# Minibinder variants against ribosomal protein L27

An arginine on a loop of 60S ribosomal protein L27, a component of the large ribosomal subunit, offered a positive charge beside a patch of leucine, methionine and tryptophan side chains. The starting design, a 93-residue helical minibinder, lay across this site.

Target sequence: MGKFMKPGKVVLVLAGRYSGRKAVIVKNIDDGTSDRPYSHALVAGIDRYPRKVTAAMGKKKIAKRSKIKSFVKVYNYNHLMPTRYSVDIPLDKTVVNKDVFRDPALKRKARREAKIKFEERYKTGKNKWFFQKLRF

Starting binder sequence: SKENYKEYYESIVYILKVVIRKYKRRGTKESKRLVKALEKILKEAKKVDPNDKEEIKKLYKEMLKAIKKNVGGNDKEAQIIIKLLEEEIEELN

Computed backbone of the complex, before any changes:
């Protein structure tokens, strides 16, 4: 289990509001904590996916299509399905951490950090699978 | 991606274990049938060469078939897992 639940691993959310969405593990807590005595993970994920871009598009169109809406959330491992995919997106852990859920302002900053870093990575063309929505 | 079939193997073995555990906890007749089918596939997987693309693809297809056969269309978790398996099979083509 620990091999597949590591920072940088892409997971699928199985339950809740973000069911079907892709997310990256920011911090895994295999042995739980006193307030959450079960295996859980902090993830940063994609709520609204970017649209396809091509080299033929102008800069304004690329920028508009590259917008991402992100989320941050803590999940029980039971609500996550790890995949073989990993991403090396450098999220600032002083901004994106478990303590942000105590303060709405901190949570908004964490979502914005994830949004900025995801959009930057998307524009490079790397990690394409992560930025593609699962189609039902 | 194409030259790393061991990752696909490790992934399907892990997915099998996770889904077996998840459906065992439900305890329904439908879930028990799925668990039995998946346990058989997991046993087969232990005998597969982790670098054999065609045998690995066969494991993915067998799991997909087992889920589709034994789980109703309104099981949202199963539908997410089905889609993951379908995408992995396409990548192995």
């Amino acid at each position: 289990m620990g091999k597949f639940m590591k920072p940088g691993k892409v997971v699928l959310v199985l339950a809740g509001r973000y069911s079907g969405r892709k997310a990256v593990i920011v911090k895994n807590i295999d042995d739980g904590t006193s307030d959450r005595p079960y295996s859980h993970a902090l993830v940063a994920g994609i709520d609204r996916y970017p649209r396809k871009v091509t080299a033929a598009m102008g800069k304004k169109k690329i920028a508009k299509r590259s917008k991402i809406k992100s989320f941050v959330k803590v999940y029980n491992y039971n609500h996550l399905m790890p995949t073989r995919y990993s991403v090396d997106i450098p999220l600032d852990k002083t901004v994106v951490n478990k303590d942000v859920f105590r303060d709405p302002a901190l949570k908004r900053k964490a979502r914005r950090e994830a949004k900025i870093k995801f959009e930057e990575r998307y524009k490079t063309g790397k990690n394409k699978w992560f930025f593609q929505k699962l189609r039902f | 991606s194409k030259e790393n079939y061991k990752e696909y193997y490790e992934s399907i073995v892990y997915i099998l274990k996770v889904v077996i555990r998840k459906y065992k906890r439900r305890g329904t007749k439908e879930s028990k049938r799925l668990v039995k089918a998946l346990e058989k596939i997991l046993k087969e997987a232990k005998k597969v060469d982790p670098n054999d693309k065609e045998e690995i693809k066969k494991l993915y297809k067998e799991m997909l078939k087992a889920i589709k056969k034994n789980v109703g269309g309104n099981d949202k978790e199963a539908q997410i897992i089905i889609k993951l398996l379908e995408e992995e099979i396409e990548e192995l083509n």

Binder helix 1 ran past target F4, N78, M81 and P82, while helix 4 covered target L12, L14 and W129. Both reached the arginine, R84. All structures and outcomes here came from computation, with nothing measured in an assay. Each variant was built on, and compared with, the baseline, meaning the best design up to that point. Mutations always refer to the binder.

Variant 1. K68L replaced a helix 3 lysine that had no stable contact with the target. The variant ranked worse. The leucine made no contact either, and binder E88 lost its hydrogen bond to target Y85. Nothing at position 68 explained this, so any effect was probably indirect.

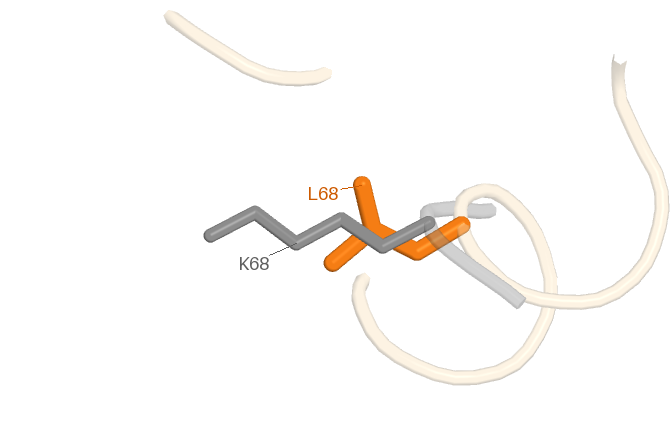
K68L, with no target residue near enough to draw; close-ups show the old side chain in gray, the new one in orange and target residues in blue. Throughout, dashed lines are the polar contacts of just the one model drawn; the text counts only contacts that most of the models share.

Variant 2. R21K+L84M+E88K changed three residues. Binder R21 had grazed target M1, L84 had rested against target L12, T83 and W129, and E88 had formed a salt bridge with target R84 and a hydrogen bond with Y85. This combination ranked far worse, and no reliable binding arrangement emerged. Placing a lysine opposite an arginine plausibly caused repulsion, though the three effects could not be separated.

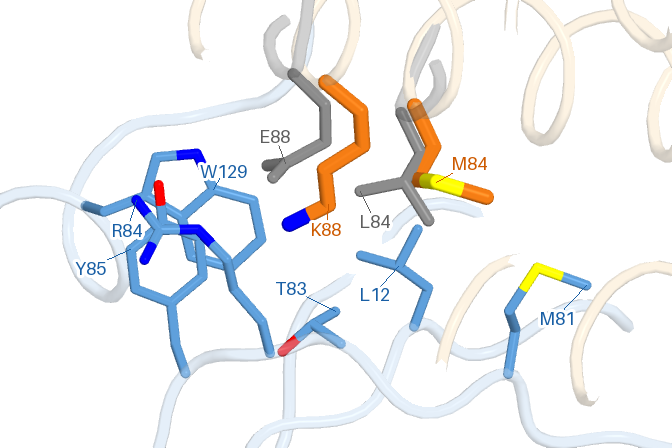
L84M and E88K with target L12, M81, T83, R84, Y85 and W129.

Variant 3. S11P altered a helix 1 serine at the edge of target F4 and R84. Binding was predicted to be much weaker. The proline did lie against R84, and binder Y14 gained a hydrogen bond to the target M1 backbone. Proline lacks the amide hydrogen that a helix relies on, however, and probably strained helix 1.

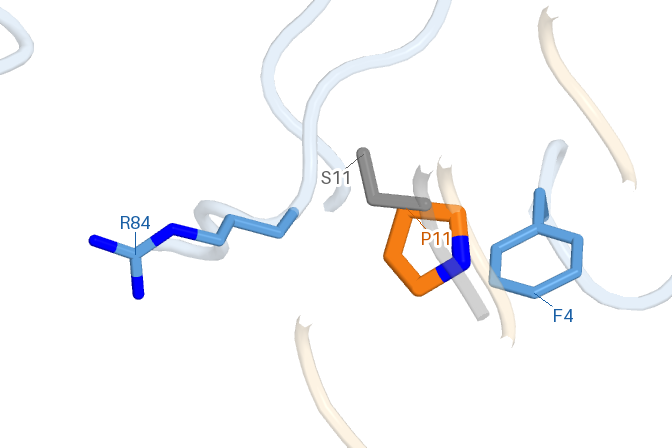
S11P beside target F4 and R84.

Variant 4. E10D shortened the glutamate that formed a salt bridge with target K3. It ranked worse. The aspartate held no lasting contact, although binder E7 now touched target R84. The charge was the same, so the missing methylene probably left the acid short of the lysine.

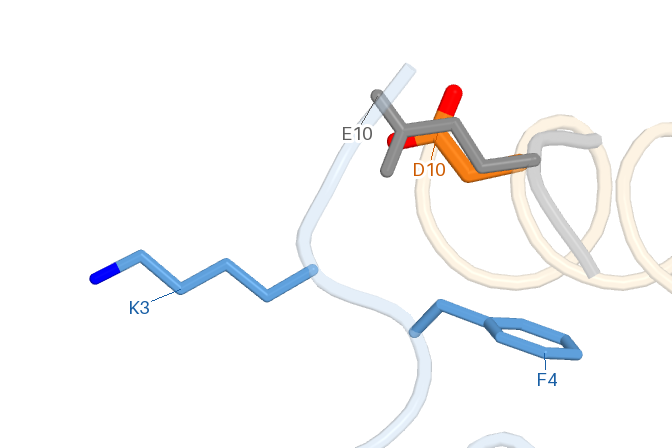
E10D with target K3 and F4.

Variant 5. L84A trimmed the helix 4 leucine seated against target L12, T83 and W129. The result was predicted to bind far more weakly. Alanine only brushed target L12 and M81, while binder V18 lost target M81 and binder E88 lost its bond to target Y85. A methyl group apparently left this largely hydrophobic pocket underfilled.

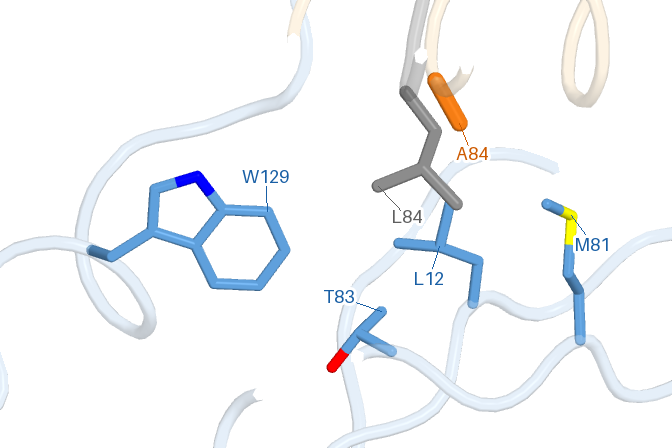
L84A among target L12, M81, T83 and W129.

Variant 6. In Y8F+I81K+E91F, the original Y8 had hydrogen-bonded to target R84, I81 had leaned on target M81, and E91 had skirted target R84 and Y85. The variant ranked worse. F8 stayed against R84 without the hydrogen bond, K81 still met M81, and F91 made only glancing contacts, now including target W129. Losing the hydroxyl or putting a charge beside the methionine could each have been responsible.

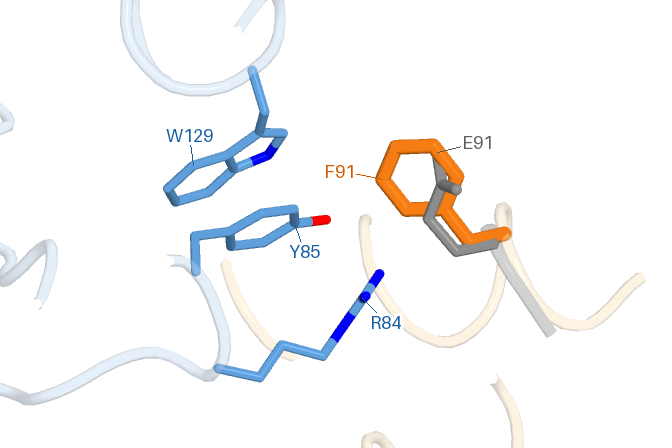
E91F near target R84, Y85 and W129.

Variant 7. Y8L+I15V+R25N fell entirely on helix 1, where Y8 had bonded to target R84, I15 had touched M81 and R25 had just reached N78. Predicted binding dropped sharply. L8 and V15 kept their neighbours, but the position 8 hydrogen bond vanished and N25 made no firm contact. Binder E91 gained a salt bridge to target R84, while E88 let go of target Y85. Both variants lacking Y8 had fared poorly, which suggested a role for its hydroxyl without isolating one.

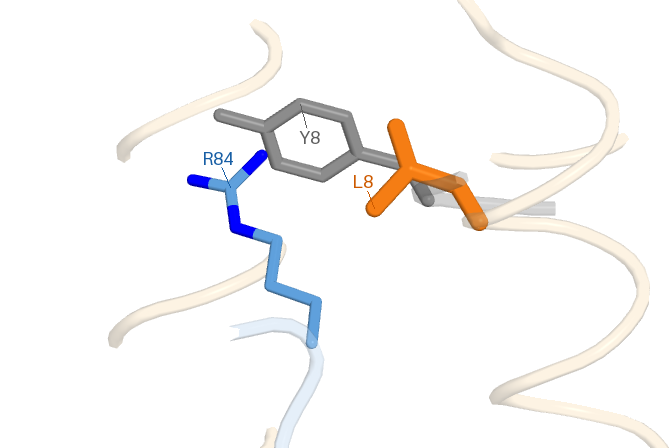
Y8L next to target R84.

Variant 8. E88I put a hydrocarbon side chain in place of the glutamate that linked target R84 and Y85. On its own, this mutation ranked far worse. The isoleucine engaged neither residue. Binder E91 took over both polar interactions, evidently without making up the loss, so position 88 seemed to need a polar group of its own.

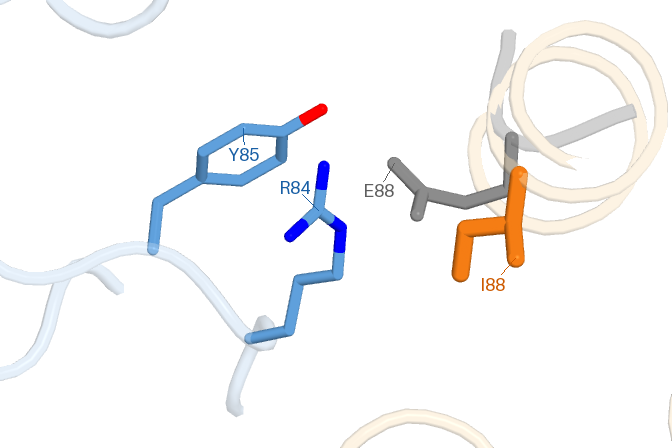
E88I with target R84 and Y85.

Variant 9. K22V+R25G+E88Q replaced a lysine bonded to the side chain and backbone of target N78, an arginine grazing N78, and the glutamate paired with target R84 and Y85. The design was predicted to bind much more weakly. V22 touched N78 without hydrogen bonds, G25 made no contact, and Q88 kept only a hydrogen bond to R84. New links from binder E7 to target R84 and binder R21 to target N78 did not compensate. The lost polar bonds and a helix-loosening glycine were all possible causes.

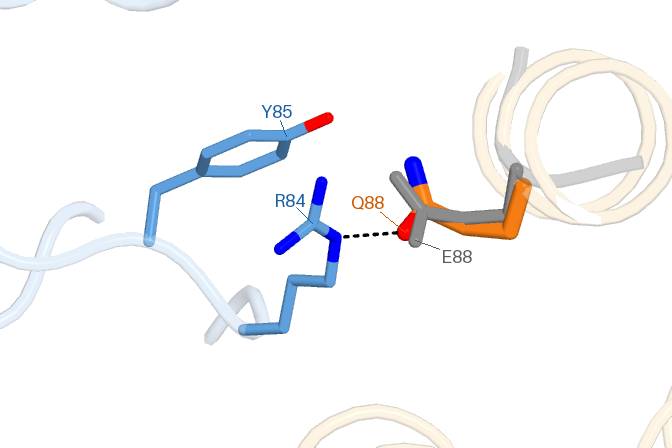
E88Q facing target R84 and Y85.

Variant 10. E77I changed a helix 4 glutamate lying against target L14. It ranked far worse. Although more hydrophobic, the isoleucine hardly reached L14. Binder L84 also slipped off target T83 and W129, and E88 lost target Y85, suggesting that the branched side chain had shifted how the helix sat.

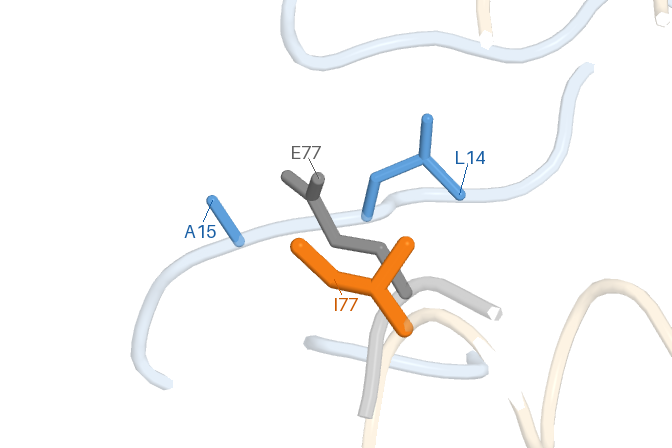
E77I near target L14 and A15.

Variant 11. L84Y placed an aromatic ring where leucine had met target L12, T83 and W129. The variant was predicted to bind more tightly and became the baseline. Tyrosine kept those partners, added target M81 and hydrogen-bonded to the backbone of target R84. Binder S11 also settled against R84, while V18 lost M81. The ring probably filled the pocket more fully, with its hydroxyl finding a polar partner at the rim.

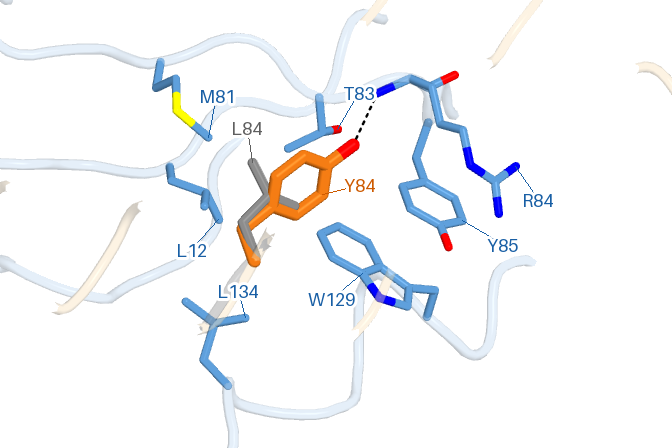
L84Y among target L12, M81, T83, R84, Y85, W129 and L134.

Variant 12. S11N enlarged the serine now resting on target R84. The ranking was essentially unchanged, and the baseline stayed. Asparagine made the same contact, so there appeared to be room for a slightly larger polar residue.

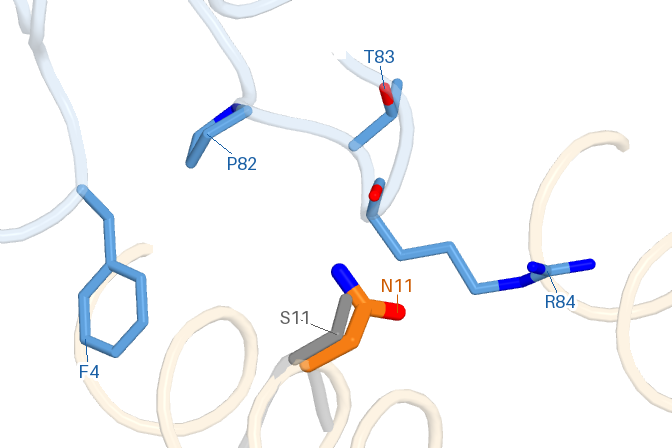
S11N with target F4, P82, T83 and R84.

Variant 13. Y14E+V18F+K76R spanned both contacting helices. Binder Y14 had covered target M1, F4 and P82, V18 had only skimmed target L80 and P82, and K76 had no settled partner. The variant ranked better, and all three mutations were carried forward. E14 gave up M1 but kept F4 and P82 and formed a salt bridge with target K9. F18 spread across target L14, N78, L80, M81 and P82. R76 hydrogen-bonded to the side chain and backbone of target S19 and lay against F136. Charge pairing, fuller packing and longer reach were all plausible contributors, but none was tested alone.

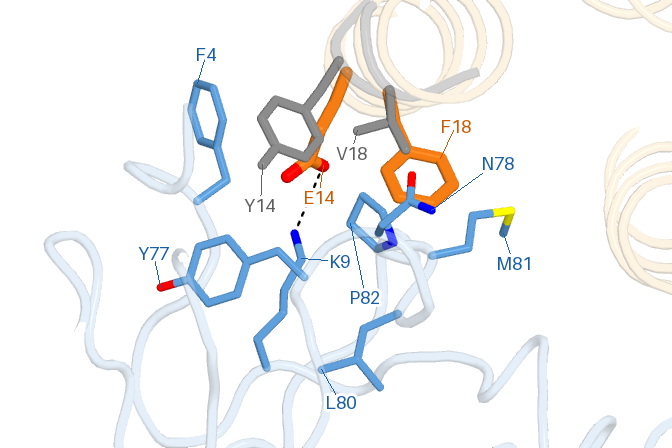
Y14E and V18F with target F4, K9, Y77, N78, L80, M81 and P82.

Variant 14. K17Q+I41T+M63L changed residues on helices 1, 2 and 3, none in regular contact with the target. It ranked level with the baseline and was not kept. Q17 grazed target F4, T41 and L63 stayed clear, and binder E14 lost target P82. These positions probably lay too far from the main interface to matter much.

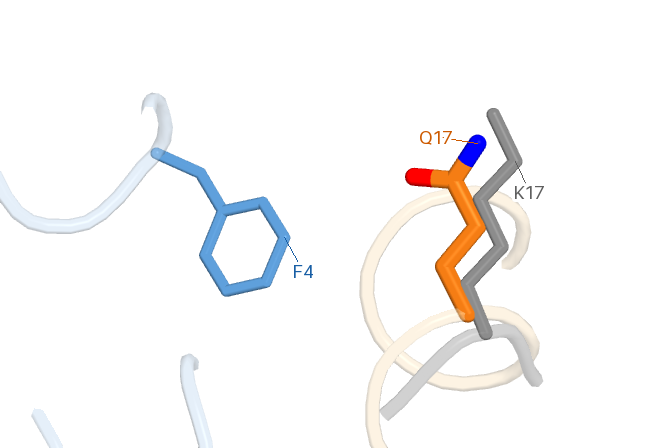
K17Q near target F4.

Variant 15. S11N+I15V+E88Q altered the serine on target R84, the isoleucine on M81 and the glutamate joining R84 and Y85. Predicted binding was about the same, leaving the baseline in place. N11 bonded to the backbone of target P82 and T83, and V15 retained M81. Q88 hydrogen-bonded to both R84 and Y85, while binder E91 supplied a salt bridge to R84. Charge at position 88 thus seemed dispensable in this setting, and neither I15V nor E88Q was necessarily to blame in variants 7 and 9.

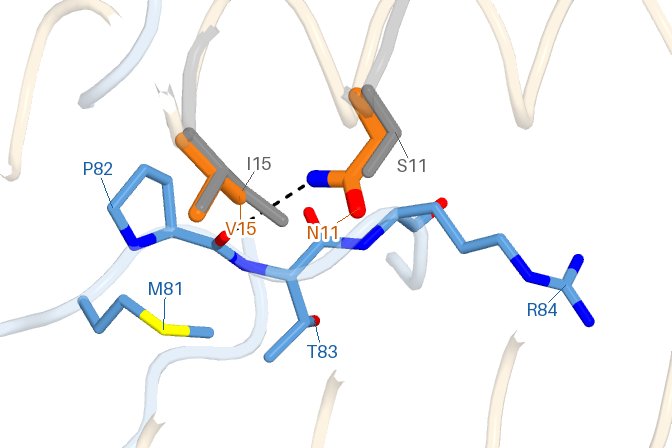
S11N and I15V with target M81, P82, T83 and R84.

Variant 16. S11N was tried alone on the newer baseline, whose serine still touched target R84. It ranked about equal and was not adopted. The asparagine now bonded to the backbone of target P82, T83 and R84. Those bonds may merely have replaced ones to water, giving no net gain.

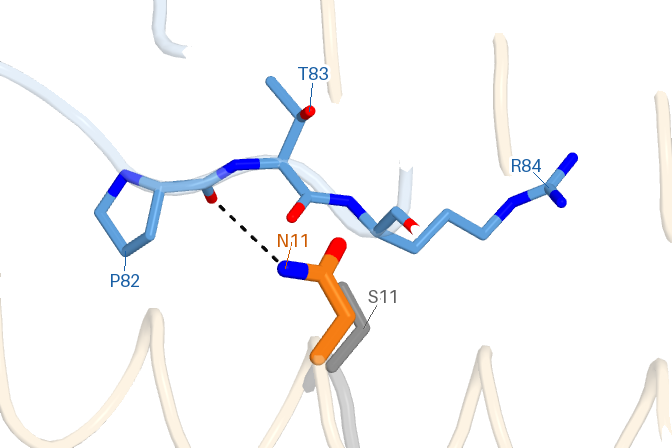
S11N alongside target P82, T83 and R84.

Variant 17. E7W+S11L+E87D replaced a glutamate salt-bridged to target R84, the serine beside it, and a glutamate bordering target W129, L134 and R135. This variant ranked worse. W7 lay on target F4 instead, L11 touched target F4, T83 and R84, and D87 only brushed L134. Binder E14 also lost its salt bridge to target K9. The added hydrophobic contact apparently did not repay two lost ion pairs, though no single mutation could be blamed.

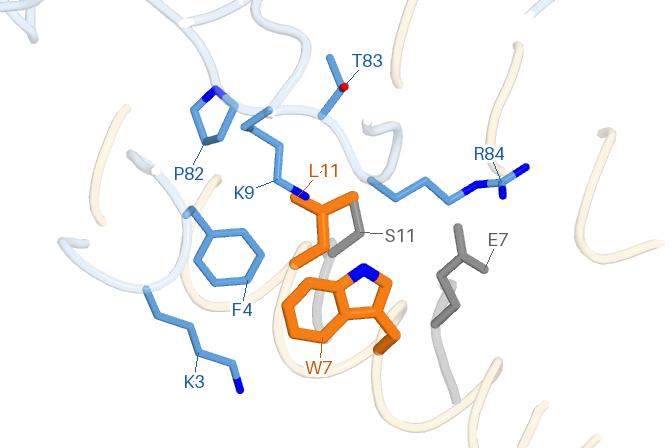
S11L and E7W with target K3, F4, K9, P82, T83 and R84.

The best design was variant 13, carrying Y14E+V18F+K76R+L84Y. It ranked better than the starting design, and its interface was predicted with confidence.

Final binder sequence: SKENYKEYYESIVEILKFVIRKYKRRGTKESKRLVKALEKILKEAKKVDPNDKEEIKKLYKEMLKAIKKNVGGNDREAQIIIKYLEEEIEELN

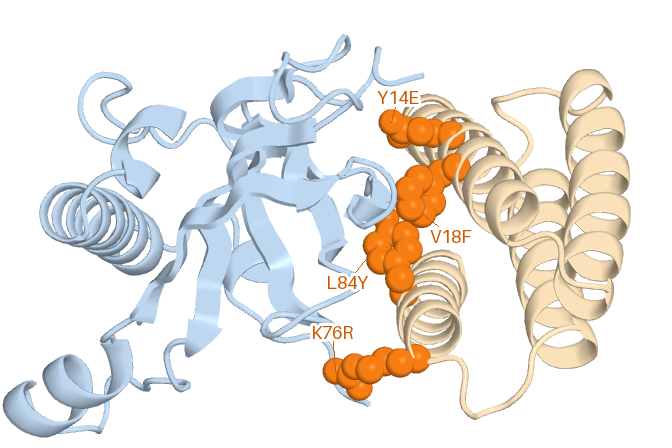
The final complex, with the target in pale blue, the binder in pale orange and side chains that differ from the start as orange spheres.

The predictions favored a well-filled hydrophobic centre with polar partners around it. The clearest preference was for tyrosine at binder position 84, filling the pocket by target L12, M81 and W129 and bonding to the backbone. Binder I15, F18, I80 and I81 covered the adjoining nonpolar surface, and E77 lay on target L14. Around target R84, the favored binder residues were E7, Y8 and a hydrogen-bonding side chain at 88, preferably glutamate, with serine or asparagine at 11. At the edges, binder E14 paired with target K9, K22 with N78 and R76 with S19, although E14, F18 and R76 were supported only as a group.

The predictions disfavored alanine at binder position 84, isoleucine at 77 or 88, proline at 11, aspartate at 10 and leucine at 68. Combinations that removed the Y8 hydroxyl or set a lysine against target R84 also ranked worse.